# A nanobody against ferrous iron transport protein A

The binder covers a patch of ferrous iron transport protein A, from the Bacteroidota/Chlorobiota group, where an exposed strand edge lies between two helical stretches. Nonpolar side chains fill much of the patch, with polar and charged ones around it. The binder is a 125-residue nanobody (VHH) that engages this surface through CDR2 and CDR3.

Target sequence: MPLHRTKKGQRIRIHSMPHGPLRAQFIRMGISEGDSATCFERLPGGTVVLQKNRQQIAIGRSLANEILIVIVDESKD

Starting nanobody: QVQLVESGGGSVQAGGSLRLSCAASGSTSSIYTVGWFRQAPGKEREGVAALLRSFGLTYYADSVKGRFTVSLDNAKNTVYLQMNSLKPEDTALYYCAASRFRFLISLEPEDYDYWGQGTQVTVSA

Structure prediction before any mutation:
Amino acid sequence: MPLHRTKKGQRIRIHSMPHGPLRAQFIRMGISEGDSATCFERLPGGTVVLQKNRQQIAIGRSLANEILIVIVDESKD
Amino acid sequence: QVQLVESGGGSVQAGGSLRLSCAASGSTSSIYTVGWFRQAPGKEREGVAALLRSFGLTYYADSVKGRFTVSLDNAKNTVYLQMNSLKPEDTALYYCAASRFRFLISLEPEDYDYWGQGTQVTVSA
């Protein structure tokens, strides 16, 4: 599902990113396909704030619609 | 505070090129993301491109991908927007904007704190 559809508090795994230079740039930030993160907050206008380790990244609506994720079960530590 | 000044706007024929500049001054160490926006008469302001300074990450609207390139000159605190293969639909008032959000990749105007006054770009057929 698109990252844009996540809700505050959901744990997610990044399934796919847009191809091209953007994907490489995310990898440099320590964010790649297969990584887990939490939807920390949703801002007005549809921006999604992801929490990964100690880092928060705000992703605007357009890009959040291009990133595909899966919801991760809460029983997993 | 932070002041943003756009320059480089003008009139060109379709297929032409322009380079816009966004010069930042003031407390620029608190600026993490710069975005380019545009507004045509009778339309809503739309995001064109964003640059996350700390990682050099760039993101573009679909309507400009492959034609527009954003770049940074850290020494001059200046962000550029190179616009190639211009079309009449690119005609608009172009703004640069800056955000204090530490890690932001967004074309949403609501995520930006500081705004320039705009520079006009006109593309004739």

Residues are numbered sequentially along each chain, not by an antibody scheme. All structures and outcomes here are model predictions, and none is an experimental measurement. Each mutant is made from the best design so far, called the parent, and compared with it. Changes always refer to the binder.

## The strand edge and the flanking helices

The first mutant is L104I/I105L, in CDR3. These changes presumably make the binder far inferior to the parent. In the parent, Leu104 rests on target Ala58, while Ile105 contacts target Phe26 and Leu63 and hydrogen-bonds, backbone to backbone, with Ala58 and Gly60. The mutant cannot be placed reliably on the target. The swap only moves side-chain branches, so shape may matter here.

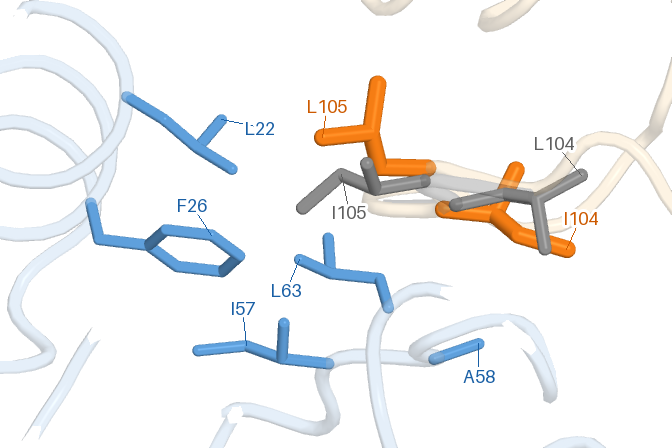
L104I/I105L near target Leu22, Phe26, Ala58 and Leu63, with old side chains gray, new ones orange and target residues blue. Only one of the repeated predictions is pictured each time, with dashes for its possible hydrogen bonds; some don't hold up in repeat predictions, and the text doesn't count them.

In CDR2, the predicted effect of F55I/L57Y on binding is a large reduction. The parent's Phe55 lies against target Arg28 and Met29, and its Leu57 against Leu22 and Gln25. No dependable binding mode emerges for the mutant. Losing one ring and adding another may spoil the fit along this helix.

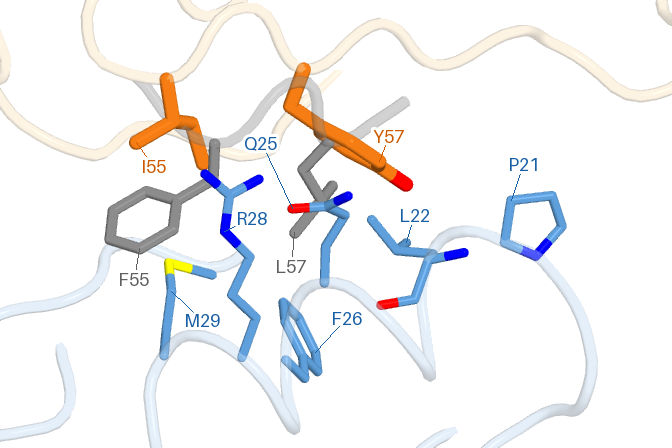
F55I/L57Y beside target Leu22, Gln25, Arg28 and Met29.

Y59K/S106P appears highly detrimental to predicted binding. The parent's Tyr59 contacts target Leu22, Ser62 and Leu63, and hydrogen-bonds to Glu66 and the Leu63 backbone. Ser106 only grazes target Thr47 and Gly60. The mutant's placement is uncertain. Lysine lacks tyrosine's rigid ring and hydroxyl, and proline may constrain CDR3 next to its strand pairing.

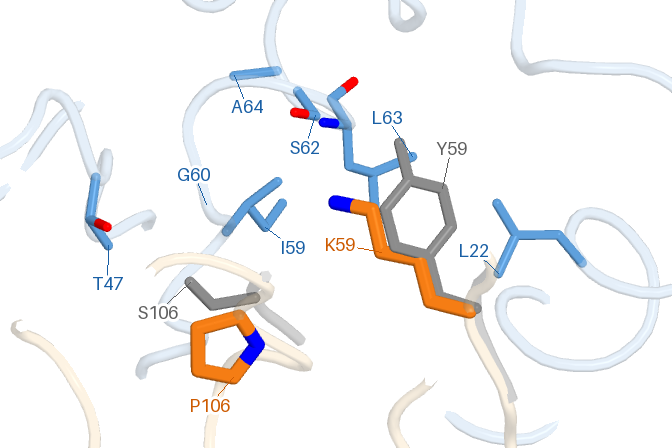
Y59K/S106P laid onto the parent's pose, near target Thr47, Gly60, Ser62 and Leu63.

L52W/F101R presumably makes the binder superior to the parent, and this mutant becomes the new parent. Trp52 in CDR2 keeps leucine's contact with target Met29. In CDR3, Phe101 leans on target Leu43, whereas Arg101 merely brushes it and its neighbours. Binder Phe55 moves to target Gln25, giving up Met29 and a backbone hydrogen bond to Arg28. Binder Leu57 gains Pro21, and Phe103 trades Gln55 for Met29. Tryptophan's larger surface may suit the nonpolar helix face, but the two changes cannot be credited separately.

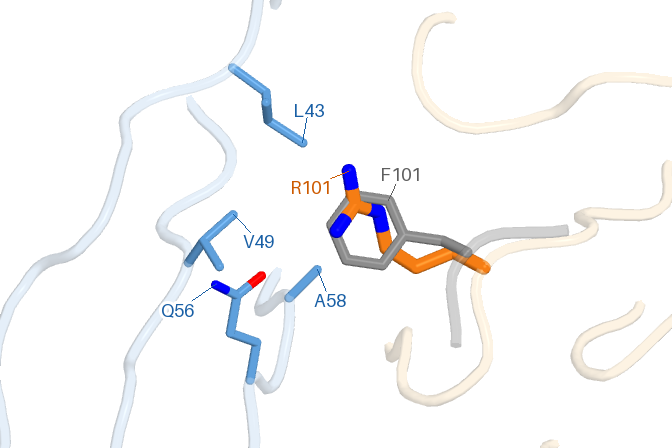
F101R beside target Leu43, Val49, Gln56 and Ala58.

The modelled effect of L57A/L104Y on binding is a steep drop. The parent's Leu57 covers target Pro21, Leu22 and Gln25, and its Leu104 sits on Ala58. The mutant has no credible docked position. Alanine may be too short to cover the helix, or tyrosine too bulky for the strand.

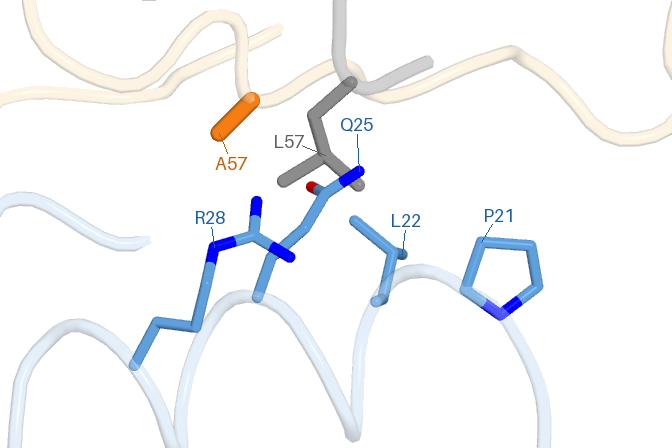
L57A near target Pro21, Leu22, Gln25 and Arg28.

## The polar rim and the CDR3 pairing

R101E/E108D appears very harmful to computed binding. In the parent, Arg101 touches the target's strands only lightly, and Glu108 forms a salt bridge with target Arg61. Where the mutant sits is unresolved. Aspartate keeps the charge at 108 but has less reach, while the charge at 101 is reversed; either could contribute.

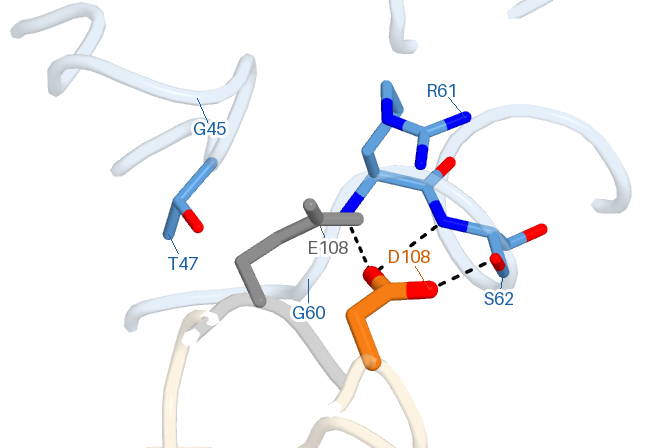
E108D near target Thr47, Gly60, Arg61 and Ser62.

F55L/Y59H is expected to leave the binder far weaker than the parent. Leu55 only skims target Gln25, on which phenylalanine rests. His59 lies against target Leu22 instead of Ser62 and Leu63, without tyrosine's hydrogen bonds to Leu63 and Glu66. The smaller ring probably cannot span that distance. Binder Glu108 gains contact with target Gly60 and a hydrogen bond to the Ser62 backbone, apparently too little to compensate.

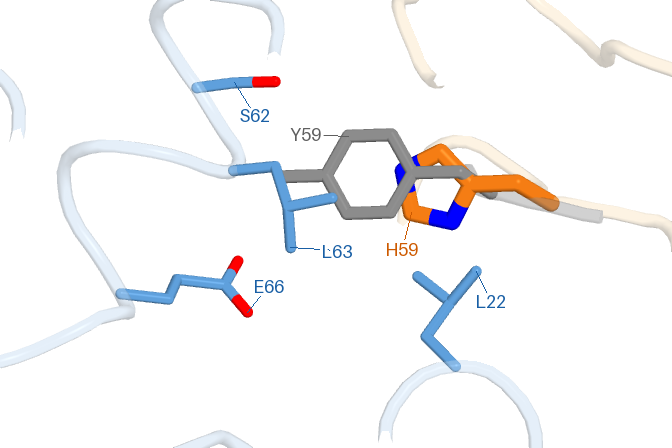
Y59H among target Leu22, Ser62, Leu63 and Glu66.

For F103L/I105G, the predicted effect on binding is a large loss. The parent's Phe103 contacts target Met29, Gln56 and Ile57, its Ile105 contacts Leu22 and Leu63, and both pair with the strand backbone. Leu103 and Gly105 hardly reach the target, and the binder shifts. Binder Arg102 takes over the pairing with target Ala58, Arg101 forms a salt bridge with target Glu41, and Tyr59 loses its hydrogen bonds. The original side chains seem to hold CDR3 in register.

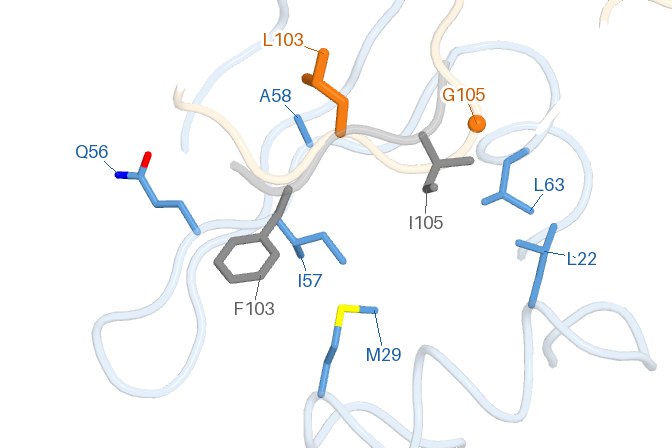
F103L/I105G with target Leu22, Met29, Ile57, Ala58 and Leu63.

Y59R/F103R appears strongly unfavorable for modelled binding. The parent's rings lie on target Leu63 and on Met29 and Ile57, respectively, and the mutant finds no well-defined position. Arginine could in principle pair with target Glu66, but flexible, charged side chains are probably poor covers for these nonpolar spots.

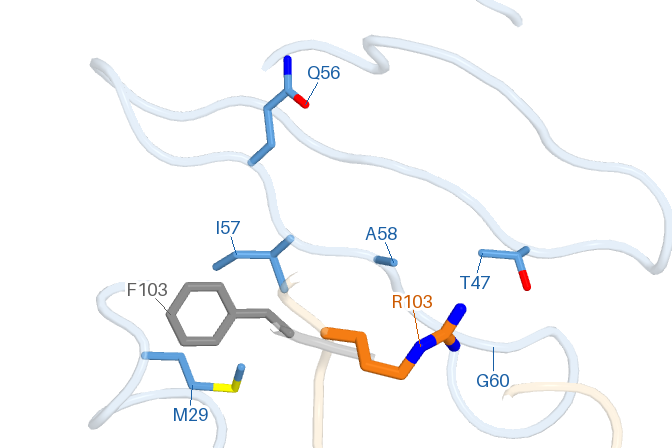
F103R near target Met29, Gln56, Ile57 and Ala58.

F55E/D111E presumably yields a much poorer binder than the parent. There, Phe55 rests on target Gln25, and Asp111 in CDR3 hydrogen-bonds to target Thr47. The mutant cannot be docked with any certainty. Glutamate removes the ring at 55 and may overshoot the hydrogen bond at 111.

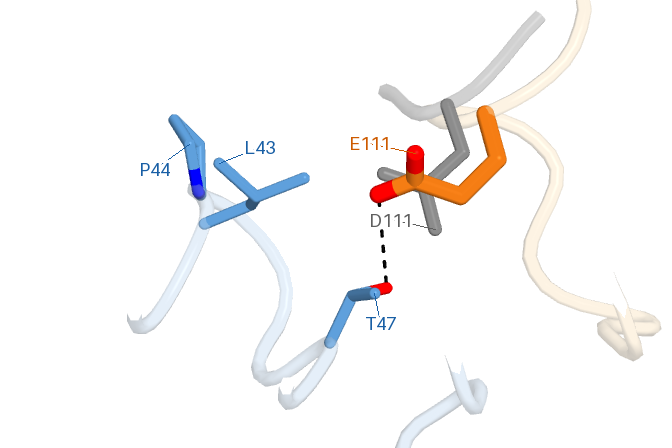
D111E beside target Leu43, Pro44 and Thr47.

The computed effect of Y59W/E108Y on binding is a sharp reduction. The changes remove the hydroxyl of Tyr59, near target Glu66, and the charge that pairs Glu108 with target Arg61. No reliable complex results. Tryptophan is still aromatic, but its shape and hydrogen-bonding geometry may not suit the site.

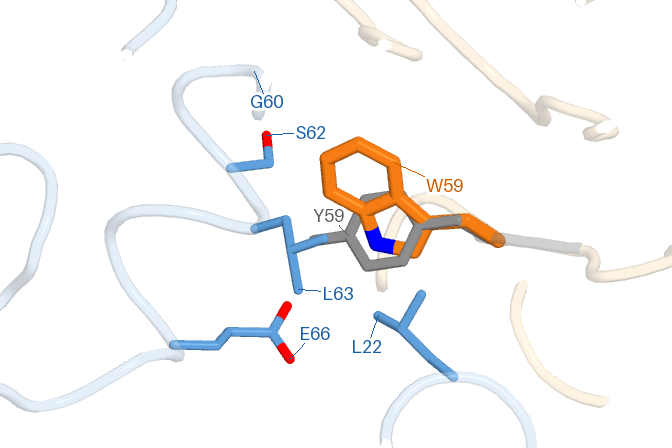
Y59W laid onto the parent's pose, near target Ser62, Leu63 and Glu66.

## The Met29 face and the loop margins

L57V/F103Y appears beneficial to predicted binding, and both changes are carried forward in the new parent. Val57 keeps target Leu22 and Gln25 but releases Pro21. Tyr103 retains phenylalanine's contacts with target Met29, Gln56 and Ile57 and the backbone pairing with Ala58, with no new hydrogen bond evident. The gains lie elsewhere: binder Trp52 now reaches target Leu22 and Phe26, and Tyr59 hydrogen-bonds to Ser62. The smaller valine may let CDR2 settle closer, though neither change is tested alone.

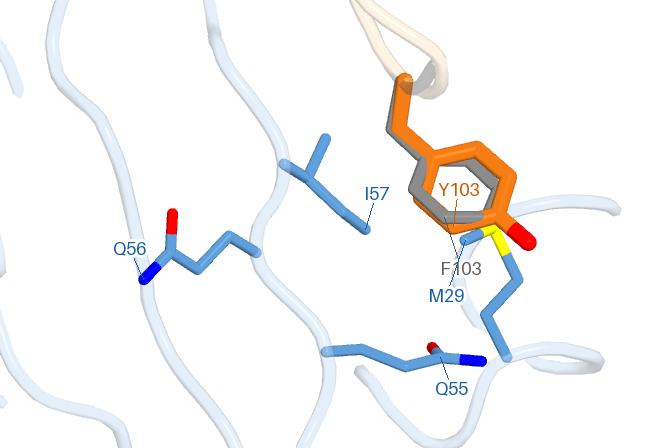
F103Y beside target Met29, Gln55, Gln56 and Ile57.

R102E/E108N likely makes the binder far inferior to the parent. In this parent, Arg102 has no lasting contact with the target, and Glu108 only grazes the region around target Arg61. Even so, the mutant has no trustworthy placement. Direct contacts do not explain the result.

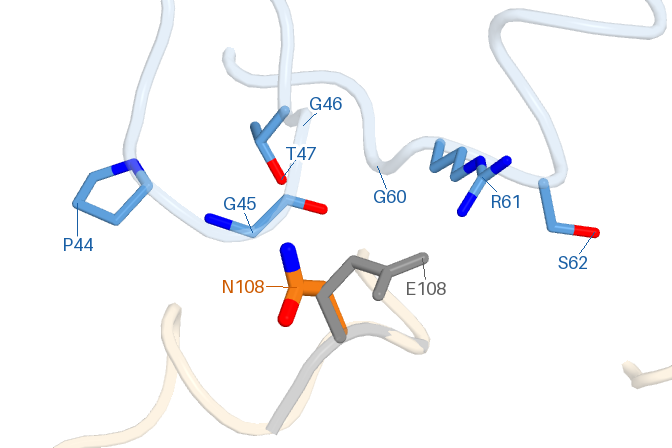
E108N laid onto the parent's pose, near target Gly45, Thr47, Arg61 and Ser62.

The predicted effect of F55M/E108L on binding is a major decline. The parent's Phe55 lies on target Gln25, with Glu108 loosely beside Arg61, and the mutant's position is left undetermined. Methionine lacks the flat ring, and leucine brings a nonpolar group to a polar margin, either of which may be costly.

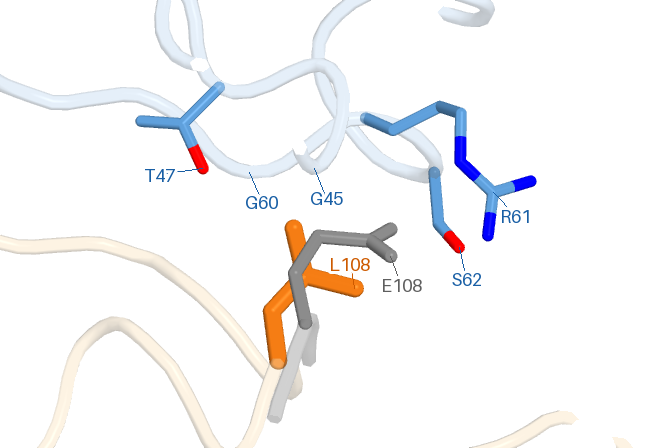
E108L near target Gly45, Thr47, Arg61 and Ser62.

Y59D/I105L appears severely detrimental to modelled binding. The parent's Tyr59 hydrogen-bonds to target Ser62, Glu66 and the Leu63 backbone, while Ile105 nestles against Leu22 and Leu63. The mutant adopts no convincing pose. Aspartate is probably too short for those bonds and may be repelled by Glu66; leucine's share is unclear.

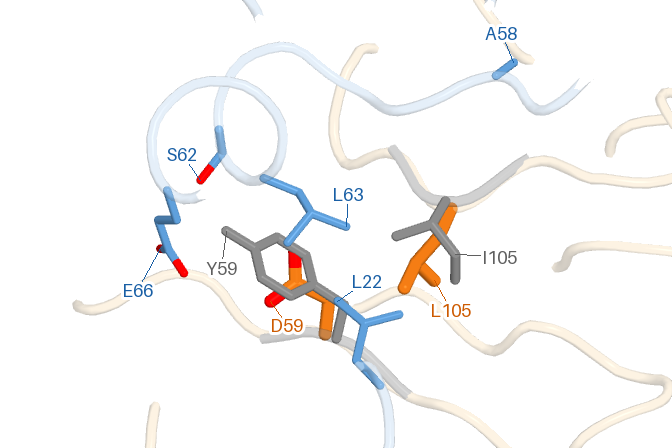
Y59D/I105L with target Leu22, Ala58, Ser62, Leu63 and Glu66.

L104F/L107Y presumably leaves the binder much weaker than the parent. There, Leu104 touches target Ala58, and Leu107 makes no persistent contact. The mutant cannot be positioned with confidence. The added rings may crowd the interface or reshape CDR3, but the contacts do not say which.

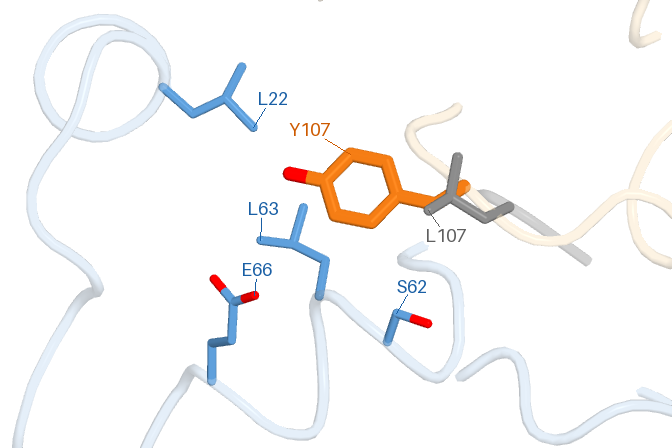
L107Y near target Leu22, Ser62, Leu63 and Glu66.

## CDR2 along the Leu22 helix

The expected effect of W52L/I105L on binding is a reduction. Trp52 spans target Leu22, Gln25, Phe26, Met29 and Ile57, whereas Leu52 keeps only Met29. Leu105 preserves the backbone pairing and the Leu63 contact, exchanging Leu22 for Phe26. Binder Phe55 and Val57 move toward target Met29, and Tyr59 loses its bond to Ser62. The lost tryptophan surface is a plausible cause. Since the pairing survives here, I105L alone may not explain the larger losses in earlier mutants that carry it.

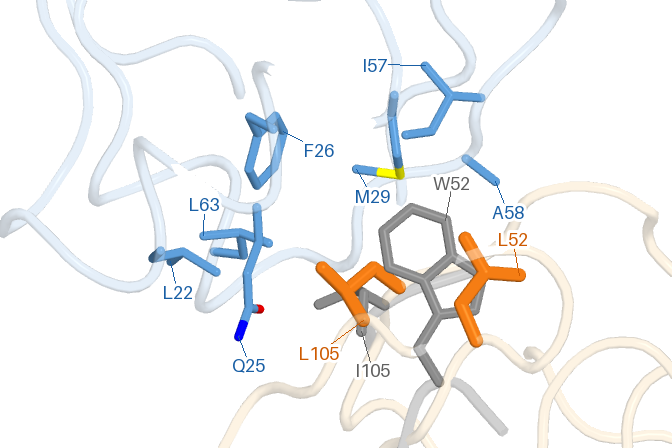
W52L/I105L among target Leu22, Gln25, Phe26, Met29, Ile57 and Leu63.

W52F/V57T appears very damaging to predicted binding. Of tryptophan's partners, Phe52 retains only target Leu22. Thr57 gains Pro21 and a hydrogen bond to Gln25 but gives up valine's contact with Leu22. Binder Tyr59 loses its hydrogen bonds to target Ser62 and the Leu63 backbone. The new polar bond does not seem to repay the thinner nonpolar cover.

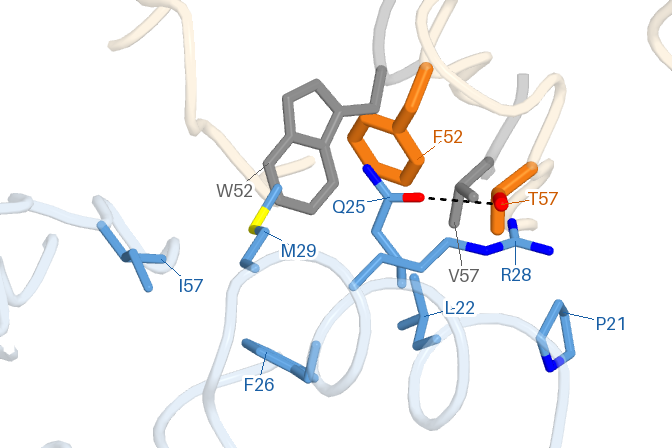
W52F/V57T beside target Pro21, Leu22, Gln25, Phe26 and Met29.

F55L/L107V presumably makes the binder far worse than the parent. Leu55 lies on target Met29 instead of Gln25, and Val107 just brushes Ser62, where leucine has no stable contact. Binder Trp52 loses target Phe26, Val57 loses Leu22, and Tyr59 loses its bond to Ser62, despite new contacts from Ile105 and Glu108. The ring at 55 may help position all of CDR2.

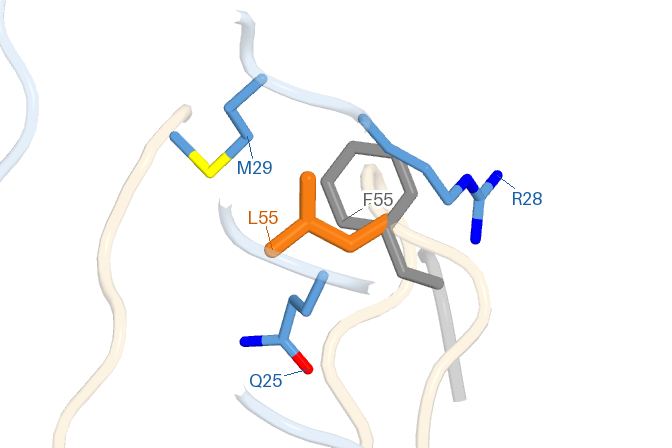
F55L near target Gln25, Arg28 and Met29.

## What the surface asks of a binder

The best design overall carries L52W/L57V/F101R/F103Y. It is predicted to bind far better than the starting nanobody, with moderate confidence in the modelled interface.

Final sequence: QVQLVESGGGSVQAGGSLRLSCAASGSTSSIYTVGWFRQAPGKEREGVAALWRSFGVTYYADSVKGRFTVSLDNAKNTVYLQMNSLKPEDTALYYCAASRRRYLISLEPEDYDYWGQGTQVTVSA

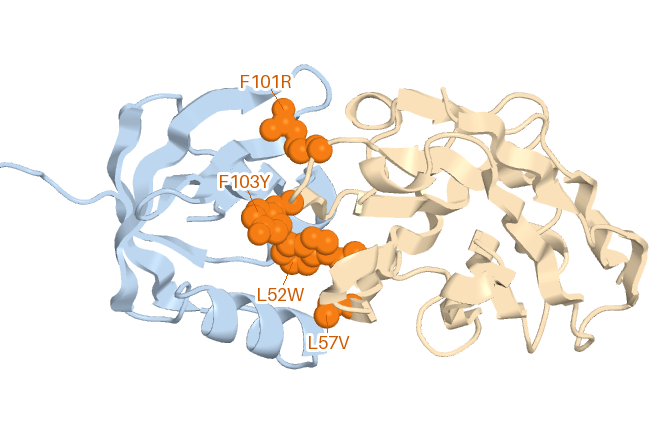
The final complex, with the target pale blue, the binder pale orange and side chains that differ from the start as orange spheres.

Because every mutant pairs two changes, preferences at single positions are inferences. In CDR2, the predictions favor a broad tryptophan at 52 over target Leu22, Phe26 and Met29, with phenylalanine at 55 and a compact, nonpolar valine at 57 along Gln25. At 59 they favor tyrosine, which combines contact with target Leu63 and hydrogen bonds to Ser62 and Glu66. Every mutant that replaces Phe55 or Tyr59 fares far worse.

In CDR3, they favor backbone pairing with target Ala58 and Gly60, supported by an aromatic ring at 103, leucine at 104 and isoleucine at 105. Arg101 is accommodated, and Asp111 supplies a hydrogen bond to target Thr47. Glu108 is best kept, although its contacts are slight.

The predictions argue against shrinking the side chains at 52, 103 and 105, putting charges in place of the interface rings, or adding bulk at 104. They also argue against trading nonpolar cover for an isolated hydrogen bond or salt bridge.